The target is bovine StAR-related lipid transfer protein 5 (STARD5).

Target sequence: MDLATAAQVSEAVAEKMLQYRRDKSGWKICREGNGVSVSWRPSVEFPGNLYKGEGIVNGTPEQVWDCVKPLAGTLRAQWDENVNSFEIIESLTDTLLFSRTTTPSAVMKLISPRDFVDLILVRTYEDGTISSNAANVEHPSCPPNPAYVRGFNHPCGCFCEPLPGEPNKTSLVTFFQTDLSGYLPQSVVDSFFPRSMAGFYANLEKAVKKFFG

Starting antibody Fv, with heavy (HC) and light (LC) chains each numbered sequentially: VH: QVQLQESGPGLVRPSQTLSLTCTVSGYSISSGYSWSWVRQPPGRGLEWIGYIYYSGSTTYNPSLKSRVTMLRDTSKNQFSLRLSSVTAADTAVYYCARLEVTFRGTIYFDYWGQGSLVTVSS VL: DIQMTQSPSSLSASVGDRVTITCRASQDISSYLNWYQQKPGKAPKLLIYRASSLQSGVPSRFSGSGSGTDFTFTISSLQPEDIATYYCQQSYSTPYTFGQGTKVEIK

All structures and outcomes below are computed predictions of the interface, not laboratory measurements.

## Trial 1

HC F103M replaces a CDR-H3 ring that lies against target Ala12, Val13, Lys16, Glu45 and Pro155. Relative to the starting design, the change strengthens the predicted association, and the variant becomes the reference, the design on which further changes are made. HC Met103 keeps the same partners, and HC Ile107 gains contact with target Gln8. A flexible side chain may fit this partly nonpolar patch better than a rigid ring.

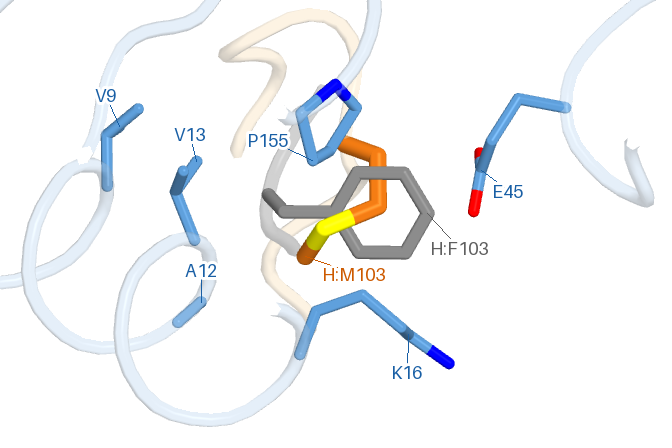
HC F103M beside target Ala12, Val13, Lys16 and Pro155, with the old side chain gray, the new one orange and target residues blue. Each close-up shows one of several predicted models, with close polar atoms joined by dashes; some don't hold up in repeat predictions, and the text doesn't count them.

## Trial 2

HC I107S/LC Y92M alters an isoleucine resting on target Thr5, Gln8 and Val9, and a CDR-L3 tyrosine that touches target Met1 and Pro140 and hydrogen-bonds to the former's backbone. Modelling suggests far lower affinity, and the reference stands. The complex cannot be placed reliably, so the new contacts are unknown. Losing packing at both sites is a plausible cause, but neither change is isolated.

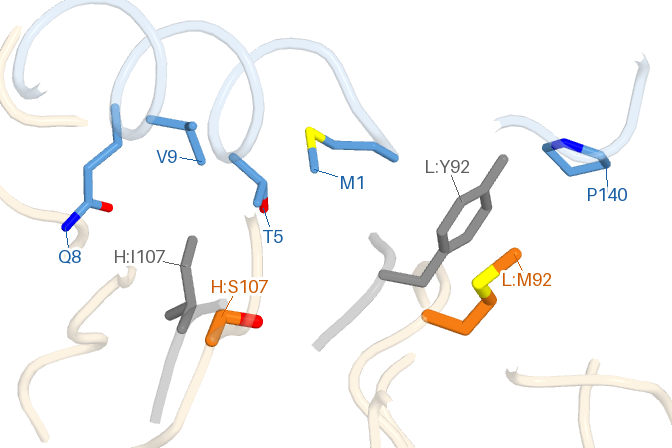
LC Y92M/HC I107S with target Met1, Thr5, Gln8, Val9 and Pro140.

## Trial 3

Consider HC I107V alone, which shortens the side chain lying on target Thr5, Gln8 and Val9. It probably hurts predicted binding and is not kept. The valine only grazes target Thr5, and the salt bridge from LC Arg50 to target Glu138 disappears. Either loss could contribute.

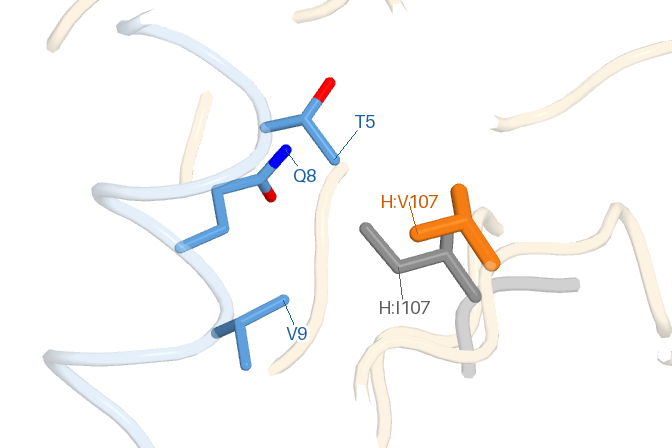
HC I107V with target Thr5, Gln8 and Val9.

## Trial 4

HC V101I/M103F/I107V repeats that shortening, enlarges a valine touching target Gln8, Val9 and Ala12, and restores the ring where methionine meets the patch around target Val13. The combination is expected to lower affinity and is dropped. HC Ile101 lacks the contact with target Ala12, HC Phe103 keeps the methionine's partners, and HC Val107 has no stable partner. Poorer packing along the target helix may be responsible.

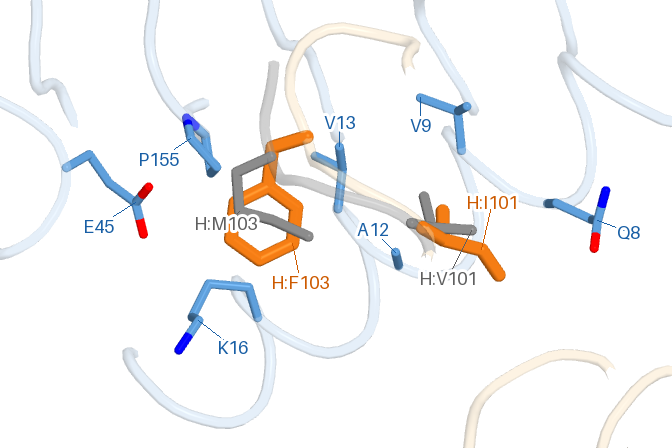
HC M103F/V101I with target Gln8, Val9, Ala12, Val13 and Lys16.

## Trial 5

HC M103L/R104F/I107V replaces the same methionine and isoleucine on the helix, plus an arginine that brushes target Asn136 and His154. Predicted affinity is roughly maintained, and the reference stays. HC Leu103 keeps the methionine's partners except target Glu45, HC Phe104 only skims target Asn136 and Val137, and HC Val107 makes no lasting contact. The added ring apparently finds little surface to bury.

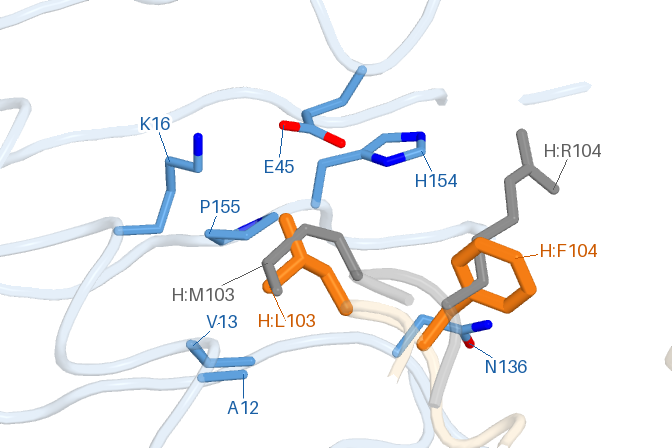
HC M103L/R104F with target Ala12, Val13, Lys16, Asn136 and His154.

## Trial 6

HC R104T/G105I changes that arginine and the adjacent glycine, which lightly touches target Met1 and Val9. The variant's computed affinity seems about the same as the reference's, and it is not adopted. HC Thr104 meets target Phe152, HC Ile105 meets target Met1, Val9 and Val137, and LC Arg50 settles against target Glu138. Losses may offset these gains: HC Ile107 leaves target Gln8, and LC Ser31 loses its backbone hydrogen bond to target Glu138.

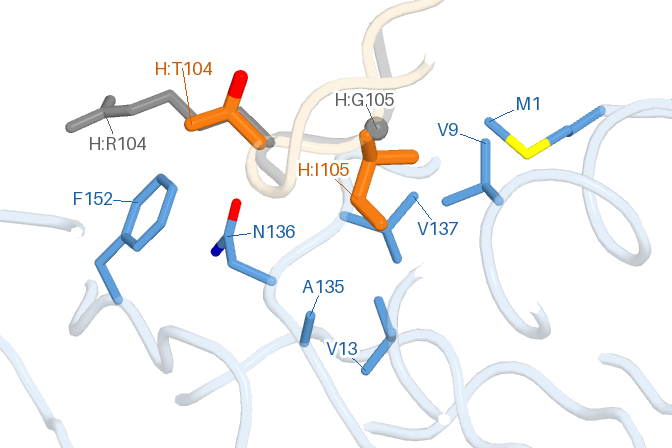
HC G105I/R104T with target Met1, Val9, Val137 and Phe152.

## Trial 7

HC M103L/I107V replaces the methionine on the target Val13 patch and the isoleucine on target Thr5, Gln8 and Val9. Relative to the reference, the pair slightly strengthens the predicted association and is carried forward. HC Leu103 sits against target Ala12, Val13, Lys16 and Pro155, while HC Val107 just reaches target Thr5. Because the valine alone is probably unfavorable in trial 3, the gain likely comes from leucine's compact nonpolar shape.

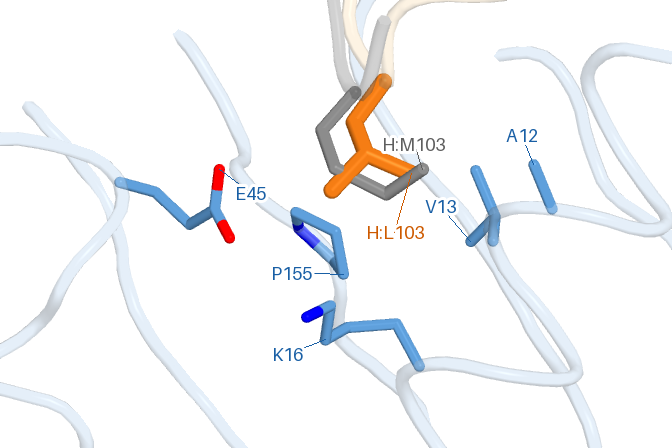
HC M103L with target Ala12, Val13, Lys16, Glu45 and Pro155.

## Trial 8

HC L103F/LC S91T replaces that leucine and a CDR-L3 serine in marginal contact with target Thr5. Modelling suggests lower affinity than before, so neither change is kept. HC Phe103 adds target Glu45 to the leucine's partners, LC Thr91 remains marginal, and LC Tyr96 loses a hydrogen bond to target Gln8. The result fits a preference for a nonaromatic HC residue 103, although the LC change may share responsibility.

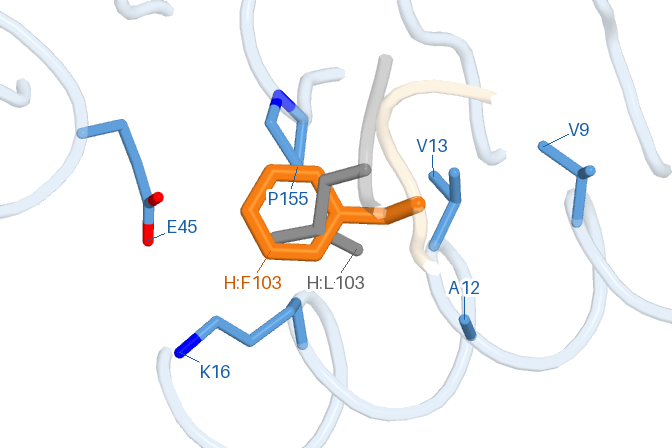
HC L103F with target Ala12, Val13, Lys16, Glu45 and Pro155.

## Trial 9

Consider HC T106V, at a CDR-H3 position with no persistent target contact. It hurts predicted binding and is discarded. The valine makes no such contact either, so contacts do not explain the result. The threonine hydroxyl might support the loop's shape or solvation.

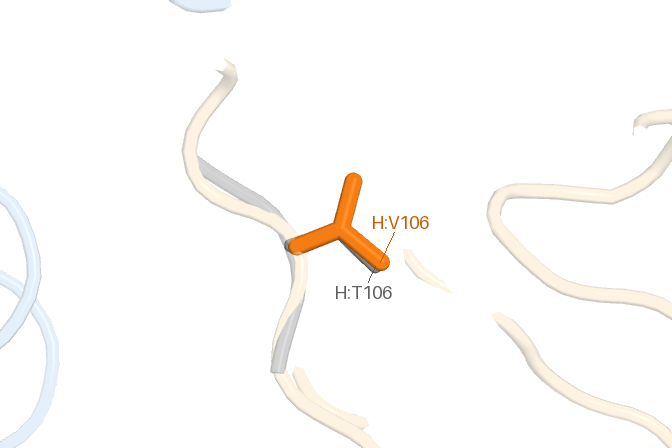
HC T106V, with no target residue near enough to be drawn.

## Trial 10

HC R104Y/LC S31N changes an arginine now resting on target Phe152 and a CDR-L1 serine whose backbone and side chain hydrogen-bond to target Glu138. The pair is expected to leave affinity about intact, and the reference stands. HC Tyr104 lies across target Ala135, Asn136, Phe152, His154 and Pro155, and hydrogen-bonds to that histidine. LC Asn31 merely touches target Glu138, and hydrogen bonds from LC Ser93 to the target Asp2 backbone and from LC Tyr96 to target Gln8 disappear. The LC losses may cancel an HC gain.

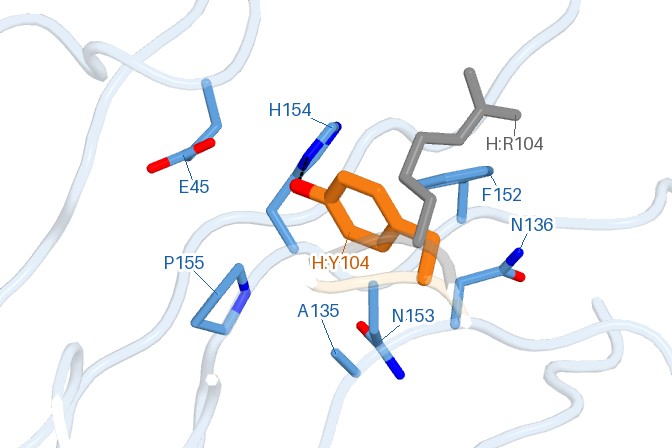
HC R104Y with target Ala135, Asn136, Phe152, His154 and Pro155.

## Trial 11

HC T102K/R104Y with LC Y92W changes a threonine grazing target Val9, the arginine on target Phe152, and the tyrosine on target Met1 and Pro140. Predicted affinity improves, and the variant becomes the reference.

HC Tyr104 repeats its broad contact, while HC Lys102 stays peripheral. LC Trp92 touches target Met1, Phe98, His139 and Pro140, with a main-chain hydrogen bond to the methionine. HC Tyr51 and Tyr53 reach target Ala4, and HC Tyr51 bonds to target Asp2, but it and HC Ser34 lose their bonds to target Gln8. Added aromatic packing plausibly explains the gain, though no single change can be credited.

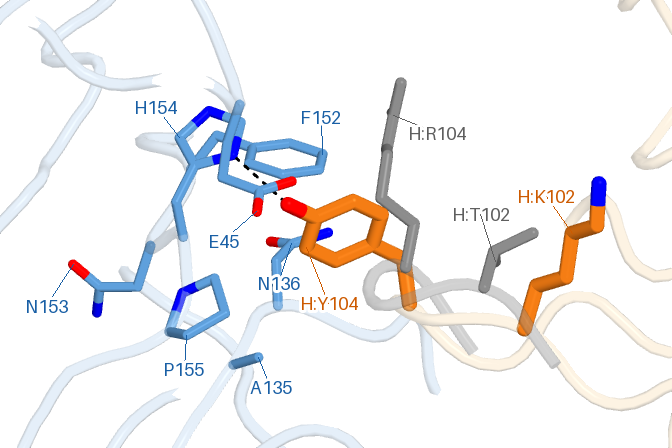
HC R104Y/T102K with target Ala135, Asn136, Phe152, His154 and Pro155.

## Trial 12

HC Y54H/S55R/K102T is combined with LC Q55E/W92Y. Beforehand, HC Tyr54 in CDR-H2 hydrogen-bonds to target Glu11, HC Lys102 skims target Val9, and LC Trp92 covers the patch around target Met1 and Pro140. HC Ser55 and LC Gln55 have no stable target partners. The variant's computed affinity is higher, and it becomes the reference.

HC Arg55 forms salt bridges with target Glu11 and Glu15, though near the like-charged target Arg123. HC His54 and LC Glu55 make no lasting contact, HC Thr102 is peripheral, and LC Tyr92 resumes its earlier contacts. HC Ser34 and Tyr51 regain their bonds to target Gln8 and HC Tyr53 bonds to target Glu11, while the HC contacts with target Asp2 and Ala4 vanish. Charge pairing and restored hydrogen bonds may both contribute.

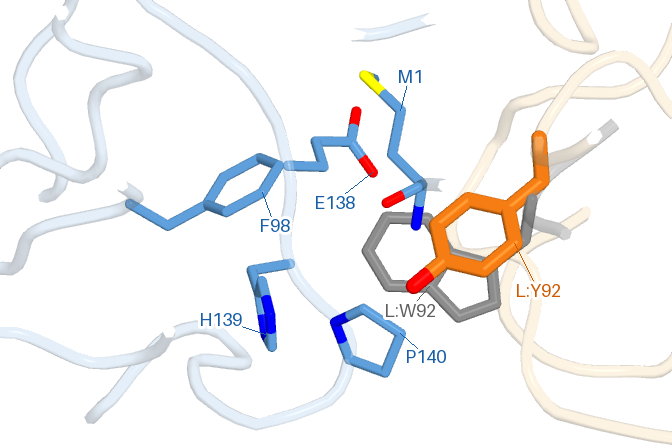
LC W92Y with target Met1, Phe98, Glu138, His139 and Pro140.

## Trial 13

HC H54Y/T102K replaces a histidine without a stable target partner and a threonine brushing target Val9 and Ala12. Relative to the reference, the pair weakens the predicted association and is dropped. HC Tyr54 does not recover its bond to target Glu11, and HC Lys102 only grazes target Val9. These small contact differences leave the decline unexplained.

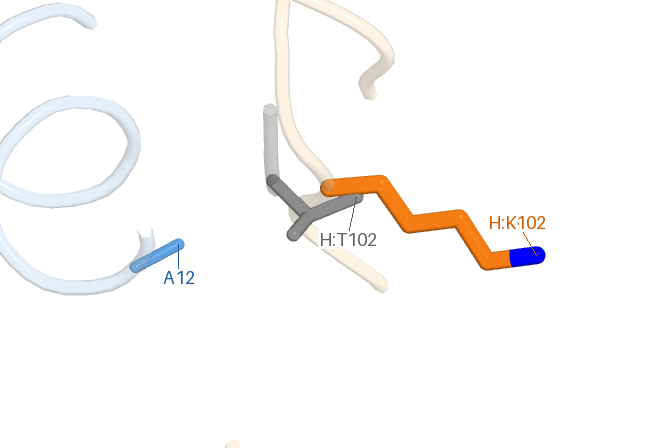
HC T102K with target Ala12.

## Trial 14

HC H54Y/R55S replaces the same histidine and the arginine paired with target Glu11 and Glu15. Modelling leaves affinity about where it was, and the reference is retained. HC Ser55 loses the salt bridges, but HC Tyr54 again hydrogen-bonds to target Glu11. That bond, perhaps with less repulsion from target Arg123, may compensate, so the salt bridges appear replaceable.

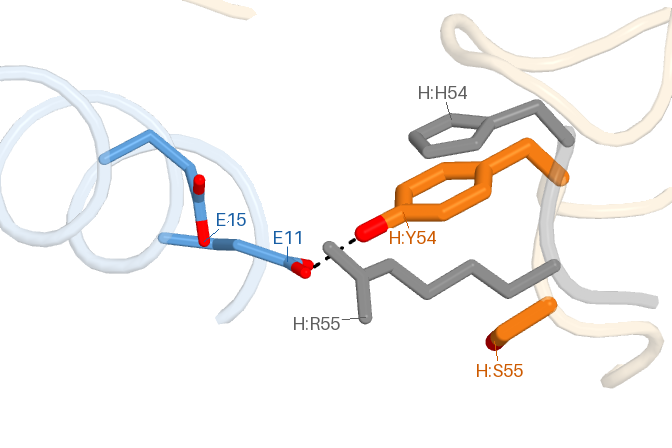
HC R55S/H54Y with target Glu11 and Glu15.

## Trial 15

Consider HC H54Y/E100T with LC S30N. Neither HC residue steadily touches the target, whereas LC Ser30 rests on target Glu138. The set hurts predicted binding and is not kept.

Both new HC residues remain unengaged. LC Asn30 extends to target His139 and Pro140, LC Arg50 forms a salt bridge with target Glu138, and HC Tyr51 gains packing against target Gln8. However, LC Tyr32 leaves target Met1 and LC Ser93 leaves target Asp2. These N-terminal losses may outweigh the gains.

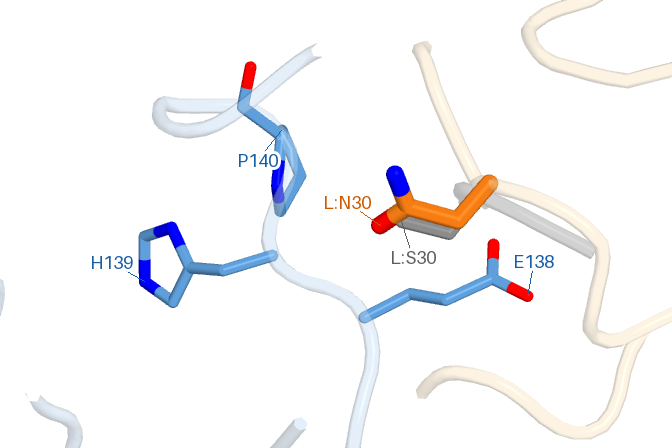
LC S30N with target Glu138, His139 and Pro140.

## Trial 16

HC E100Q/LC Y92W neutralizes the noncontacting CDR-H3 glutamate and enlarges the tyrosine on target Met1 and Pro140. The pair is expected to lower affinity slightly, and the reference stands. HC Gln100 has no stable target partner. LC Trp92 adds target His139 but lacks the hydrogen bond to target Met1. LC Tyr32 also loses that methionine, and HC Leu103 loses target Lys16, which together may outweigh the larger ring's reach.

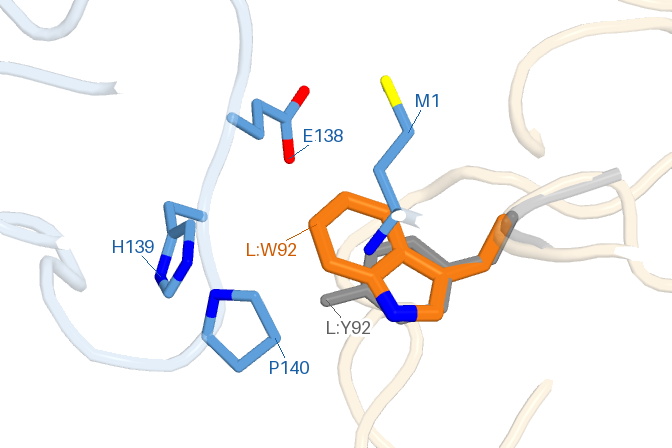
LC Y92W with target Met1, Glu138, His139 and Pro140.

## Trial 17

HC H54Y/E100Q/T102V replaces the noncontacting histidine and glutamate, plus the threonine skimming target Val9 and Ala12. Predicted affinity worsens, and the changes are discarded. HC Tyr54 touches and hydrogen-bonds to target Glu11, while HC Gln100 and Val102 make no lasting contact. HC Leu103 loses target Ala12 and Lys16, suggesting that nearby changes disturb how CDR-H3 presents it.

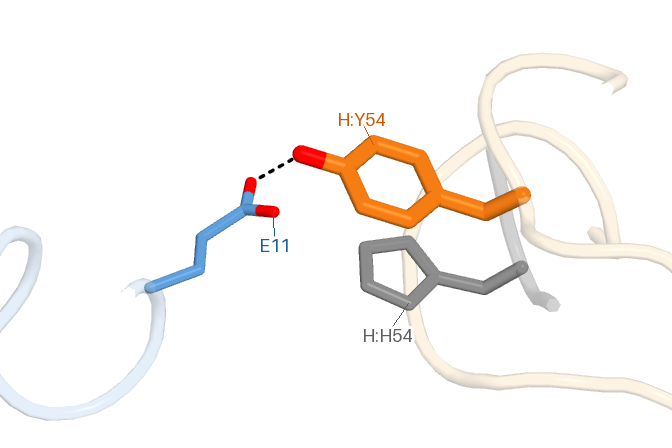
HC H54Y with target Glu11.

## Final design and interface preferences

The best design overall comes from trial 12 and carries HC Y54H/S55R/F103L/R104Y/I107V and LC Q55E. Its predicted binding is far better than the starting design's, and its interface is modelled with confidence.

Final sequence: VH: QVQLQESGPGLVRPSQTLSLTCTVSGYSISSGYSWSWVRQPPGRGLEWIGYIYHRGSTTYNPSLKSRVTMLRDTSKNQFSLRLSSVTAADTAVYYCARLEVTLYGTVYFDYWGQGSLVTVSS VL: DIQMTQSPSSLSASVGDRVTITCRASQDISSYLNWYQQKPGKAPKLLIYRASSLESGVPSRFSGSGSGTDFTFTISSLQPEDIATYYCQQSYSTPYTFGQGTKVEIK

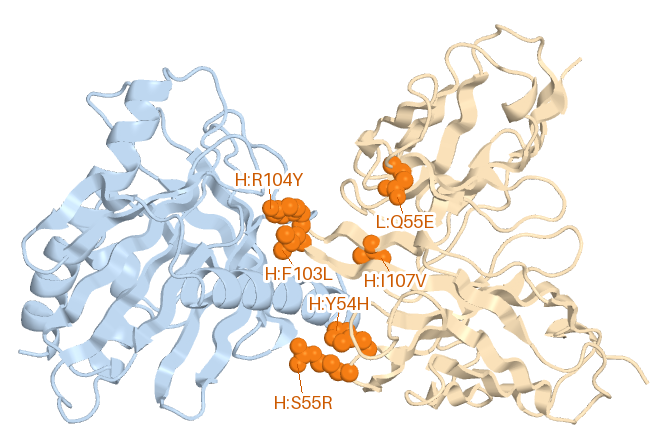
The final complex, with the target pale blue, the binder pale orange and side chains differing from the start as orange spheres.

On the target's N-terminal helix, the predictions favor a nonaromatic hydrophobic residue, leucine or methionine, at HC 103 against target Ala12, Val13 and Lys16. HC Val101 adds packing, and the hydroxyl-bearing HC Ser34, Tyr51 and Tyr53 hydrogen-bond to target Gln8 or Glu11. The helix's acidic surface accepts HC His54 with Arg55 or HC Tyr54 with Ser55 about equally. At HC 104, tyrosine offers both a ring and a hydrogen bond to the loop around target His154, although it is never tested alone.

On the LC, the predictions favor keeping hydrogen-bonding side chains: Tyr92, Ser93, Thr94 and Tyr96 for target Met1, Asp2 and Thr5, and LC Ser31 and Tyr32 for target Glu138.

They disfavor HC Phe103, HC Val106 and especially HC I107S/LC Y92M. Every variant that replaces HC Glu100 or pairs HC Tyr54 with Arg55 also fares worse, though always alongside other changes. Overall, the predictions favor preserving the hold on the target's N-terminal residues and treating CDR-H3 positions cautiously even when they do not touch the target.